Designing a minibinder against a bacterial toxin

The target is a bacterial toxin, or possibly one domain of it: MSEFDWNDEKNLFLEKTRGIGFEDVVFHIHNGDVLDVIRHPDKDRYPNQNIIILNVEGYVYLVPYVKEKGTRFLKTIIPSRKATREYLA

The starting binder: MSKEYKLKKAKFLFKLFLERLDKNVNDFEKFLSKKNVSEKEKEKAVKDFRESFIRYAKTLKILAEAMIELESQ

Folding the sequences together gives this model.
């Protein structure tokens, strides 16, 4: 049973448009680069989503996920200037 | 970034690629199960798919590791 999963087409889109994919996220989670994990603030739209606050080589990314049958399904990867200032300033 | 960090990351991503390949092979097999192909044809197609990807991935790993070594010289 895989610890993480994701949509492969979304992953290719993220790699193409943002230069980062879910494999990078998994590496950094295992590398000890998780700064925080929070509930998604929009509980009406995303009642079962959490967000990993991840340090990727000096820049912070928000990684929403849902937990499905012991697997964390990664939804997207969001670069955040605001979170970078908040967590790494 | 240090050579050690780059090699650590490359090794991790290669391992993760191989784990994801198993999922992709299983998905390919499920796809073939919906087609009008024999079990023997399916088994051969799945085996050839896996072997080709593994051979290609090993070559890319060797190349990537060599390129990282050359950058540190």
């Amino acid at each position: 049973m895989s610890e993480f999963d994701w949509n492969d087409e979304k992953n290719l889109f993220l790699e193409k448009t943002r230069g980062i994919g879910f494999e990078d996220v998994v590496f950094h989670i295992h590398n000890g680069d998780v700064l925080d994990v929070i509930r998604h603030p929009d509980k009406d739209r995303y009642p079962n989503q959490n967000i990993i606050i991840l340090n990727v080589e000096g820049y912070v990314y928000l990684v929403p996920y849902v937990k499905e049958k012991g697997t964390r399904f990664l939804k997207t990867i969001i670069p955040s200037r605001k979170a970078t200032r908040e967590y790494l300033a | 970034m240090s050579k050690e960090y780059k090699l650590k990351k490359a090794k991790f991503l290669f391992k993760l690629f191989l784990e994801r390949l198993d999922k992709n092979v299983n998905d390919f097999e499920k796809f073939l199960s919906k087609k009008n192909v024999s079990e023997k044809e399916k088994e051969k197609a799945v085996k050839d798919f896996r072997e080709s990807f593994i051979r290609y991935a090993k070559t890319l790993k060797i190349l990537a590791e060599a390129m990282i070594e050359l950058e540190s010289q």

Every structure and outcome here reflects a computed view of the interface, with nothing measured in a lab.

Q: How is predicted binding affected by the binder swap E19S?

A: Hardly at all, so the start remains the baseline. Neither glutamate nor serine at this spot on the binder's first helix makes steady contact with the target.

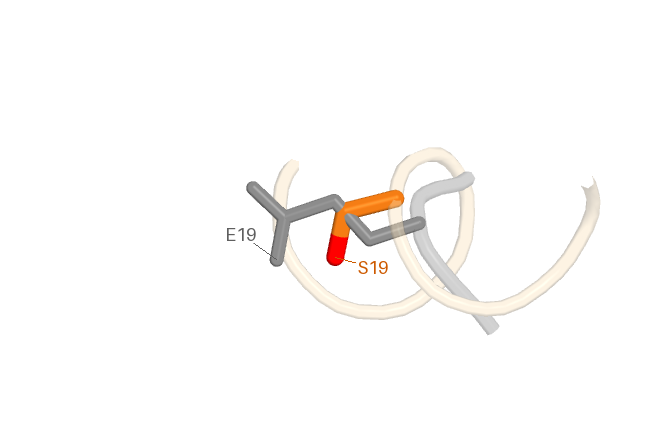
E19S, with the old side chain gray and the new one orange; target residues, blue in these close-ups, are too distant to appear here. In every panel, a dashed line is a polar contact in that particular model; a bond that most other predictions lack is treated as absent in the text.

Q: Is K6Y likely to harm binding?

A: No, it is predicted to be neutral, and the baseline stands. Lys6, on the binder's first helix, has no steady target partner, and tyrosine only grazes the target's Glu57.

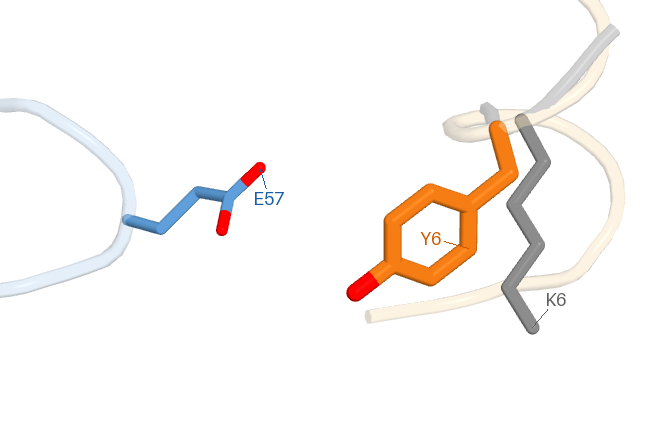
K6Y beside the target's Glu57.

Q: What is the call on E29D: keep, cut or indifferent?

A: Keep; predicted binding improves greatly, and this becomes the baseline. Neither acid at this first-helix position engages the target. Elsewhere, binder Tyr5 now rests against target Glu57, binder Phe17 meets target Glu23, and binder Asn24 hydrogen-bonds to target Asp8, while binder Lys9 loses its salt bridge to target Asp24. The shorter side chain may act indirectly, changing how the helix sits.

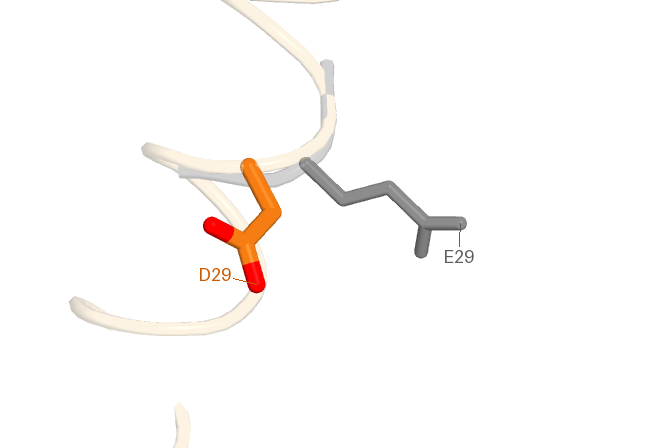
E29D, with no target residue close enough to show.

Q: Is the L60R design a stronger or weaker binder than the baseline?

A: Weaker, by prediction, so it is dropped. Position 60, on the binder's second helix, has no steady target contact either way, though the bridge from binder Lys9 to target Asp24 returns. A charge in place of leucine may disturb the binder's own packing.

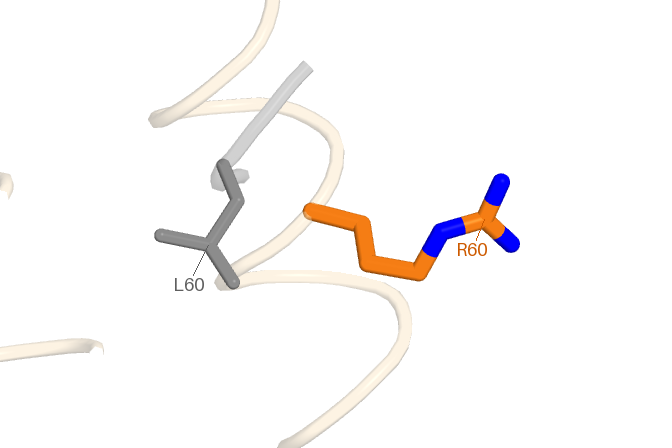
L60R, with no target residue in range.

Q: How does K6Y affect predicted binding on the present baseline?

A: Negatively, and it is left out. Neither side chain holds the target, but the binder loses contacts from Lys9, Phe17 and Asn24 to the target's His28, Glu23 and Asp8, respectively, while its Lys9 regains target Asp24. A swap that is neutral in one background can be costly in another.

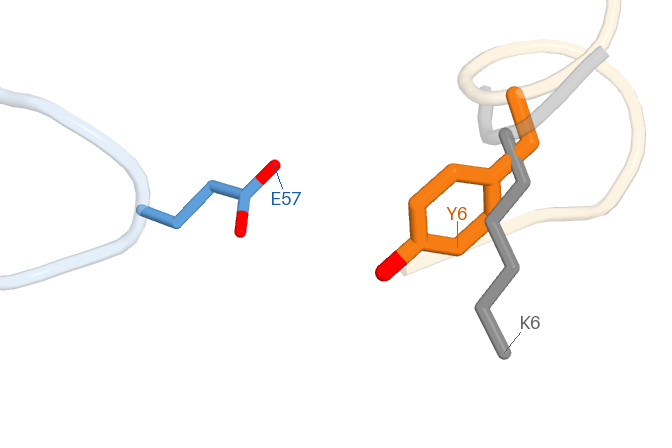
K6Y, shown with the target's Glu57.

Q: Is F12H likely to harm binding?

A: Yes, the predicted harm is large, and the baseline stays. Phe12, on the binder's first helix, lies against the target's Val26, Phe27 and His30. With histidine, the binder cannot be placed reliably, so its new contacts are unknown. A smaller, more polar ring probably suits this largely hydrophobic patch poorly.

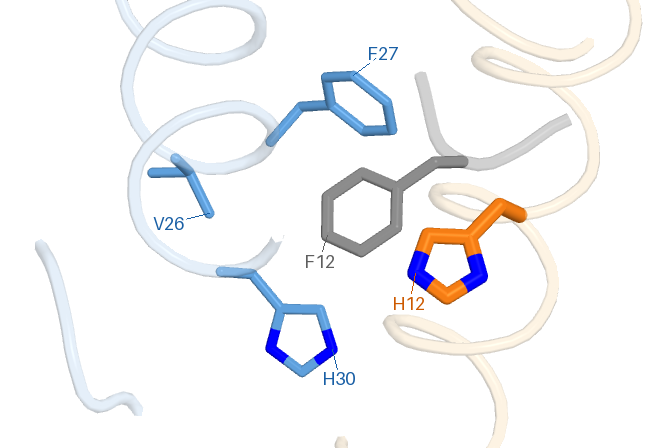
F12H with the target's Val26, Phe27 and His30.

Q: Keep, cut or indifferent on F17R+K30E+A64K?

A: Keep; modelled binding improves, and all three enter the baseline. On the binder's first helix, Arg17 preserves the phenylalanine's contact with target Glu23 and adds a salt bridge to target Glu15. Binder positions 30 and 64, on the first and second helices, have no steady target partners before or after. Arginine plausibly suits this acidic surface, but the gain cannot be assigned to any one swap.

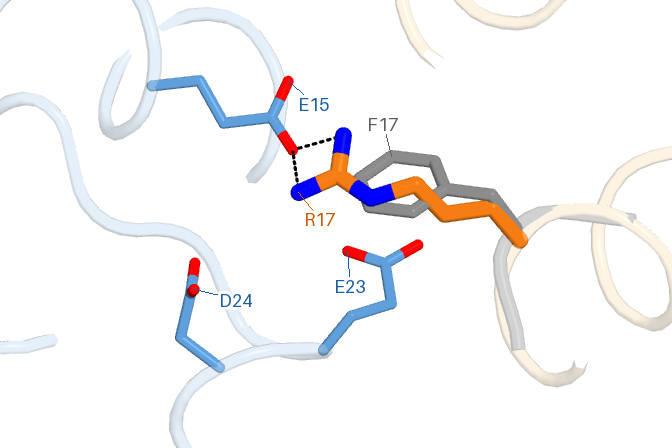
F17R with the target's Glu15, Glu23 and Asp24.

Q: Does L60R make this baseline a stronger binder or a weaker one?

A: A much weaker one in the prediction, so leucine stays. Arginine again finds no target partner. Binder Arg55 leaves target Leu12, and although binder Lys47 forms a salt bridge with target Glu9, binder Asp48 approaches the like-charged target Asp8. This suggests a shift of the binder's second helix.

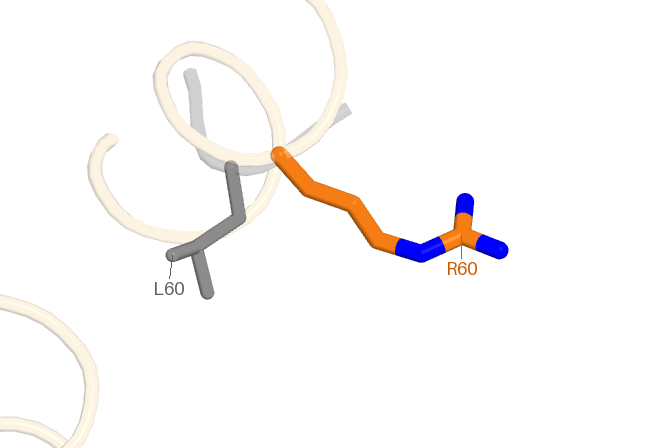
L60R, with no target residue near enough to draw.

Q: How is predicted binding affected by D27N?

A: Very negatively, and the swap is discarded. Neither residue at this first-helix site steadily touches the target. The binder's Lys23 and Lys47 gain salt bridges to the target's Asp5 and Glu9, but binder Asp48 again nears target Asp8, and binder Arg55 loses target Leu12. The aspartate's charge may help keep the binder's helices in position.

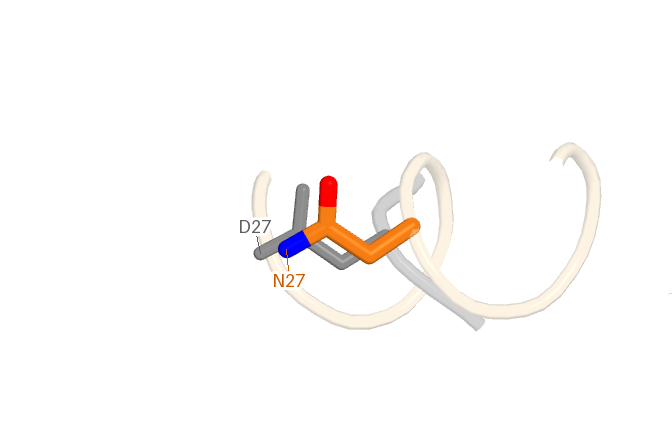
D27N, with no target residue nearby.

Q: Is L13N likely to be harmful?

A: Yes, binding is predicted to weaken, so the baseline holds. Leu13, on the binder's first helix, rests against target Glu23. Asparagine keeps that contact and adds a hydrogen bond to target Asp24, and the binder's Leu16 and Arg55 gain contacts too. Those gains do not explain the loss; perhaps leucine's nonpolar surface and preference for helices matter more.

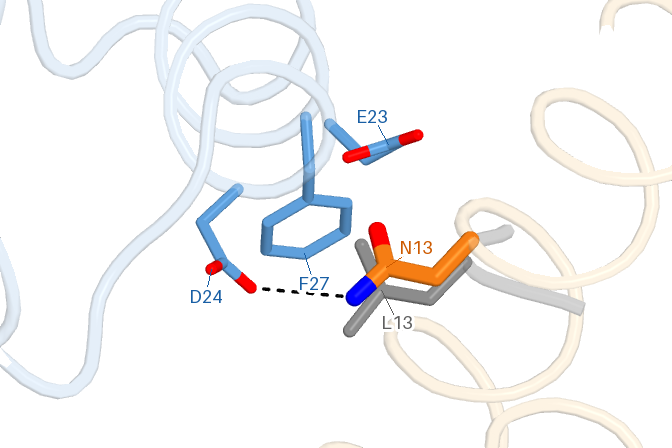
L13N with the target's Glu23, Asp24 and Phe27.

Q: What is the call on N24K?

A: Cut; predicted binding falls sharply. The hydrogen bond from Asn24, on the binder's first helix, to target Asp8 becomes a salt bridge. That sounds attractive, but the site may need a compact polar group more than a long, flexible, charged one.

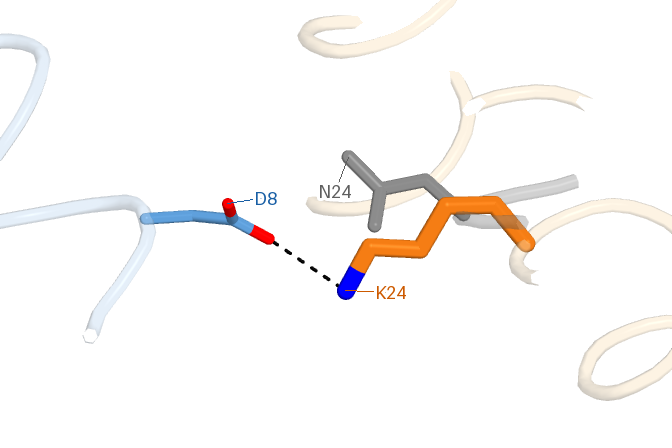
N24K beside the target's Asp8.

Q: Is the Y56H design stronger or weaker than the baseline?

A: Neither; it is predicted to bind about equally and is not carried forward. Tyr56, on the binder's second helix, skims the target's Trp6, Asp8, Asn11 and Glu23, while histidine skims only Glu23. Those faint contacts seem to contribute little.

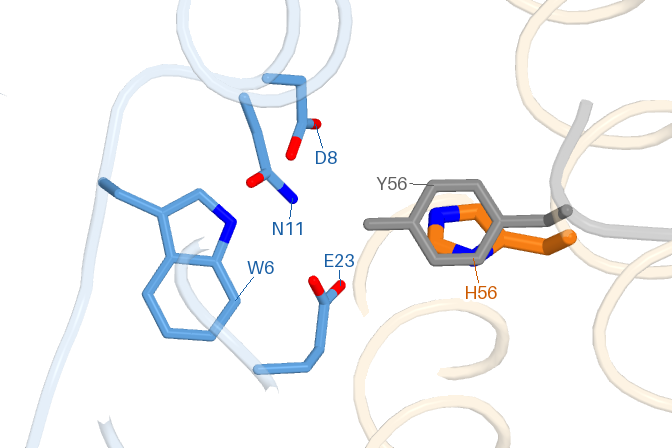
Y56H with the target's Trp6, Asp8, Asn11 and Glu23.

Q: What does R20A do to predicted binding?

A: It lowers it, so arginine remains. From the binder's first helix, Arg20 forms salt bridges with target Asp5 and Asp8, lies against target Trp6 and hydrogen-bonds to its backbone. Alanine does none of this, and the bond from binder Asn24 to target Asp8 also goes. New packing of binder Leu13 against target Asp24 apparently cannot compensate.

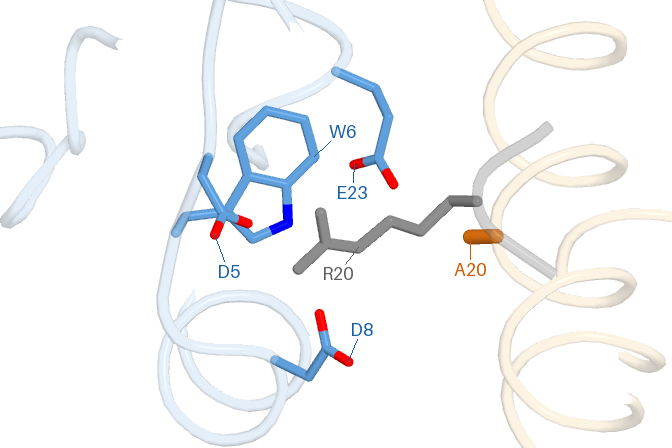
R20A with the target's Asp5, Trp6, Asp8 and Glu23.

Q: Is Y56A likely to harm binding?

A: No, it is predicted to help, and it joins the baseline. Alanine gives up the tyrosine's glancing contacts and makes no steady ones itself. Since histidine is neutral here, a ring of either kind may crowd the interface, and a small, helix-friendly residue may let it settle.

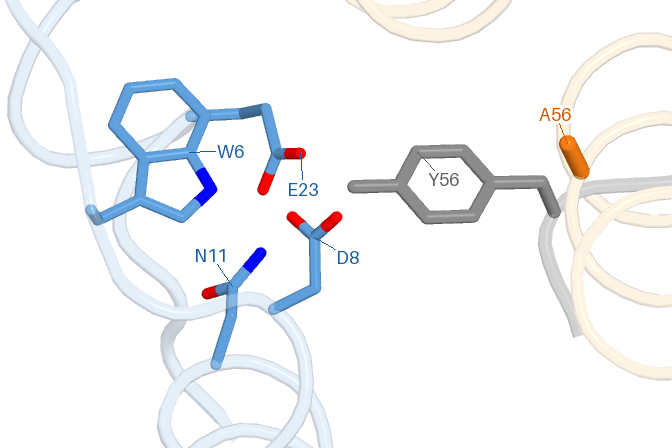
Y56A with the target's Trp6, Asp8, Asn11 and Glu23.

Q: Keep, cut or indifferent on F31K?

A: Cut; computed binding is far worse. Neither side chain at this first-helix position engages the target. The binder's Lys8, Lys9 and Lys47 gain contacts with the target's Phe27, Asp24 and Glu9, respectively, but binder Arg55 parts from target Leu12. The phenylalanine may support the binder's fold in a way lysine cannot.

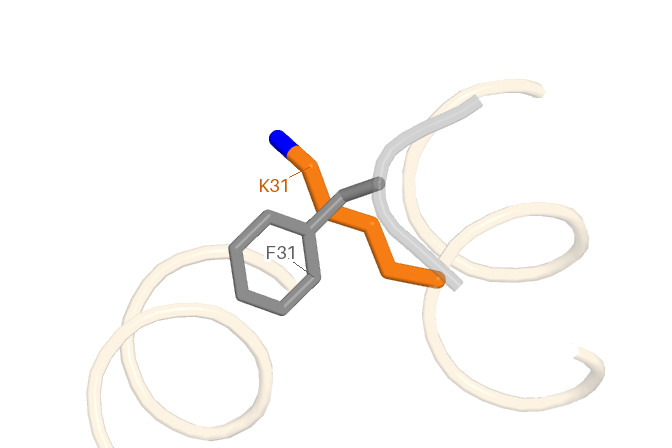
F31K, with no target residue within drawing distance.

Q: Does N24V+S33T+L60R give a stronger binder or a weaker one?

A: A far weaker one is predicted, and none of the swaps is kept. Binder Val24 only brushes target Asp8, lacking asparagine's hydrogen bond. Binder positions 33, on the first helix, and 60 still have no steady target partners, while the binder's Lys8 and Lys9 pick up the target's Phe27 and Asp24. L60R is suspect from earlier designs, but the effects cannot be separated here.

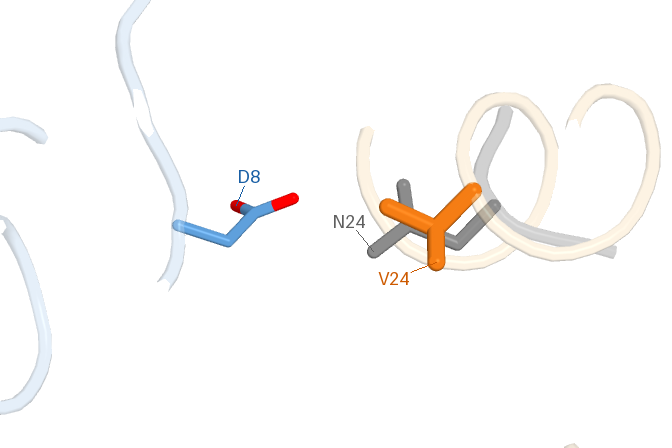
N24V beside the target's Asp8.

The best design carries F17R+E29D+K30E+Y56A+A64K. Its interface is modelled with confidence, and it is predicted to bind far better than the start.

Its sequence: MSKEYKLKKAKFLFKLRLERLDKNVNDFDEFLSKKNVSEKEKEKAVKDFRESFIRAAKTLKILKEAMIELESQ

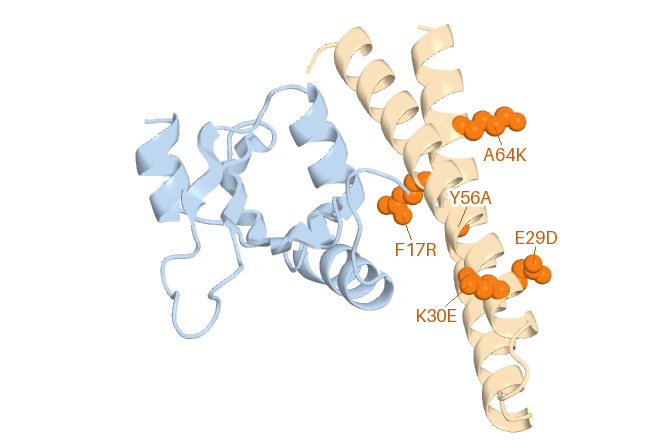
The final complex, with the target pale blue, the binder pale orange and side chains that differ from the start as orange spheres.

The predictions favor a binder whose first helix carries the interface, with a nonpolar middle and polar ends. In the middle, they favor phenylalanine at binder position 12, against the target's Val26, Phe27 and His30, and leucine at 13, which joins binder Leu16 against target Glu23. At one end, the binder's Met1, Tyr5, Lys8 and Lys9 meet the target's Phe27, His28, Asn31 and Glu57, though no swap tests them. At the other, they favor binder Arg20 for target Asp5, Trp6 and Asp8, and compact binder Asn24 for target Asp8. Binder Arg17 bridges target Glu15 and Glu23 in the best design, although its benefit is never isolated.

Behind that face, the predictions favor alanine at binder position 56, aspartates at 27 and 29, and hydrophobic residues at 31 and 60; several of the weakest designs lose the contact between binder Arg55 and target Leu12. They argue against making the nonpolar middle polar, putting charges at 31 or 60, and trusting a swap merely because it adds a salt bridge.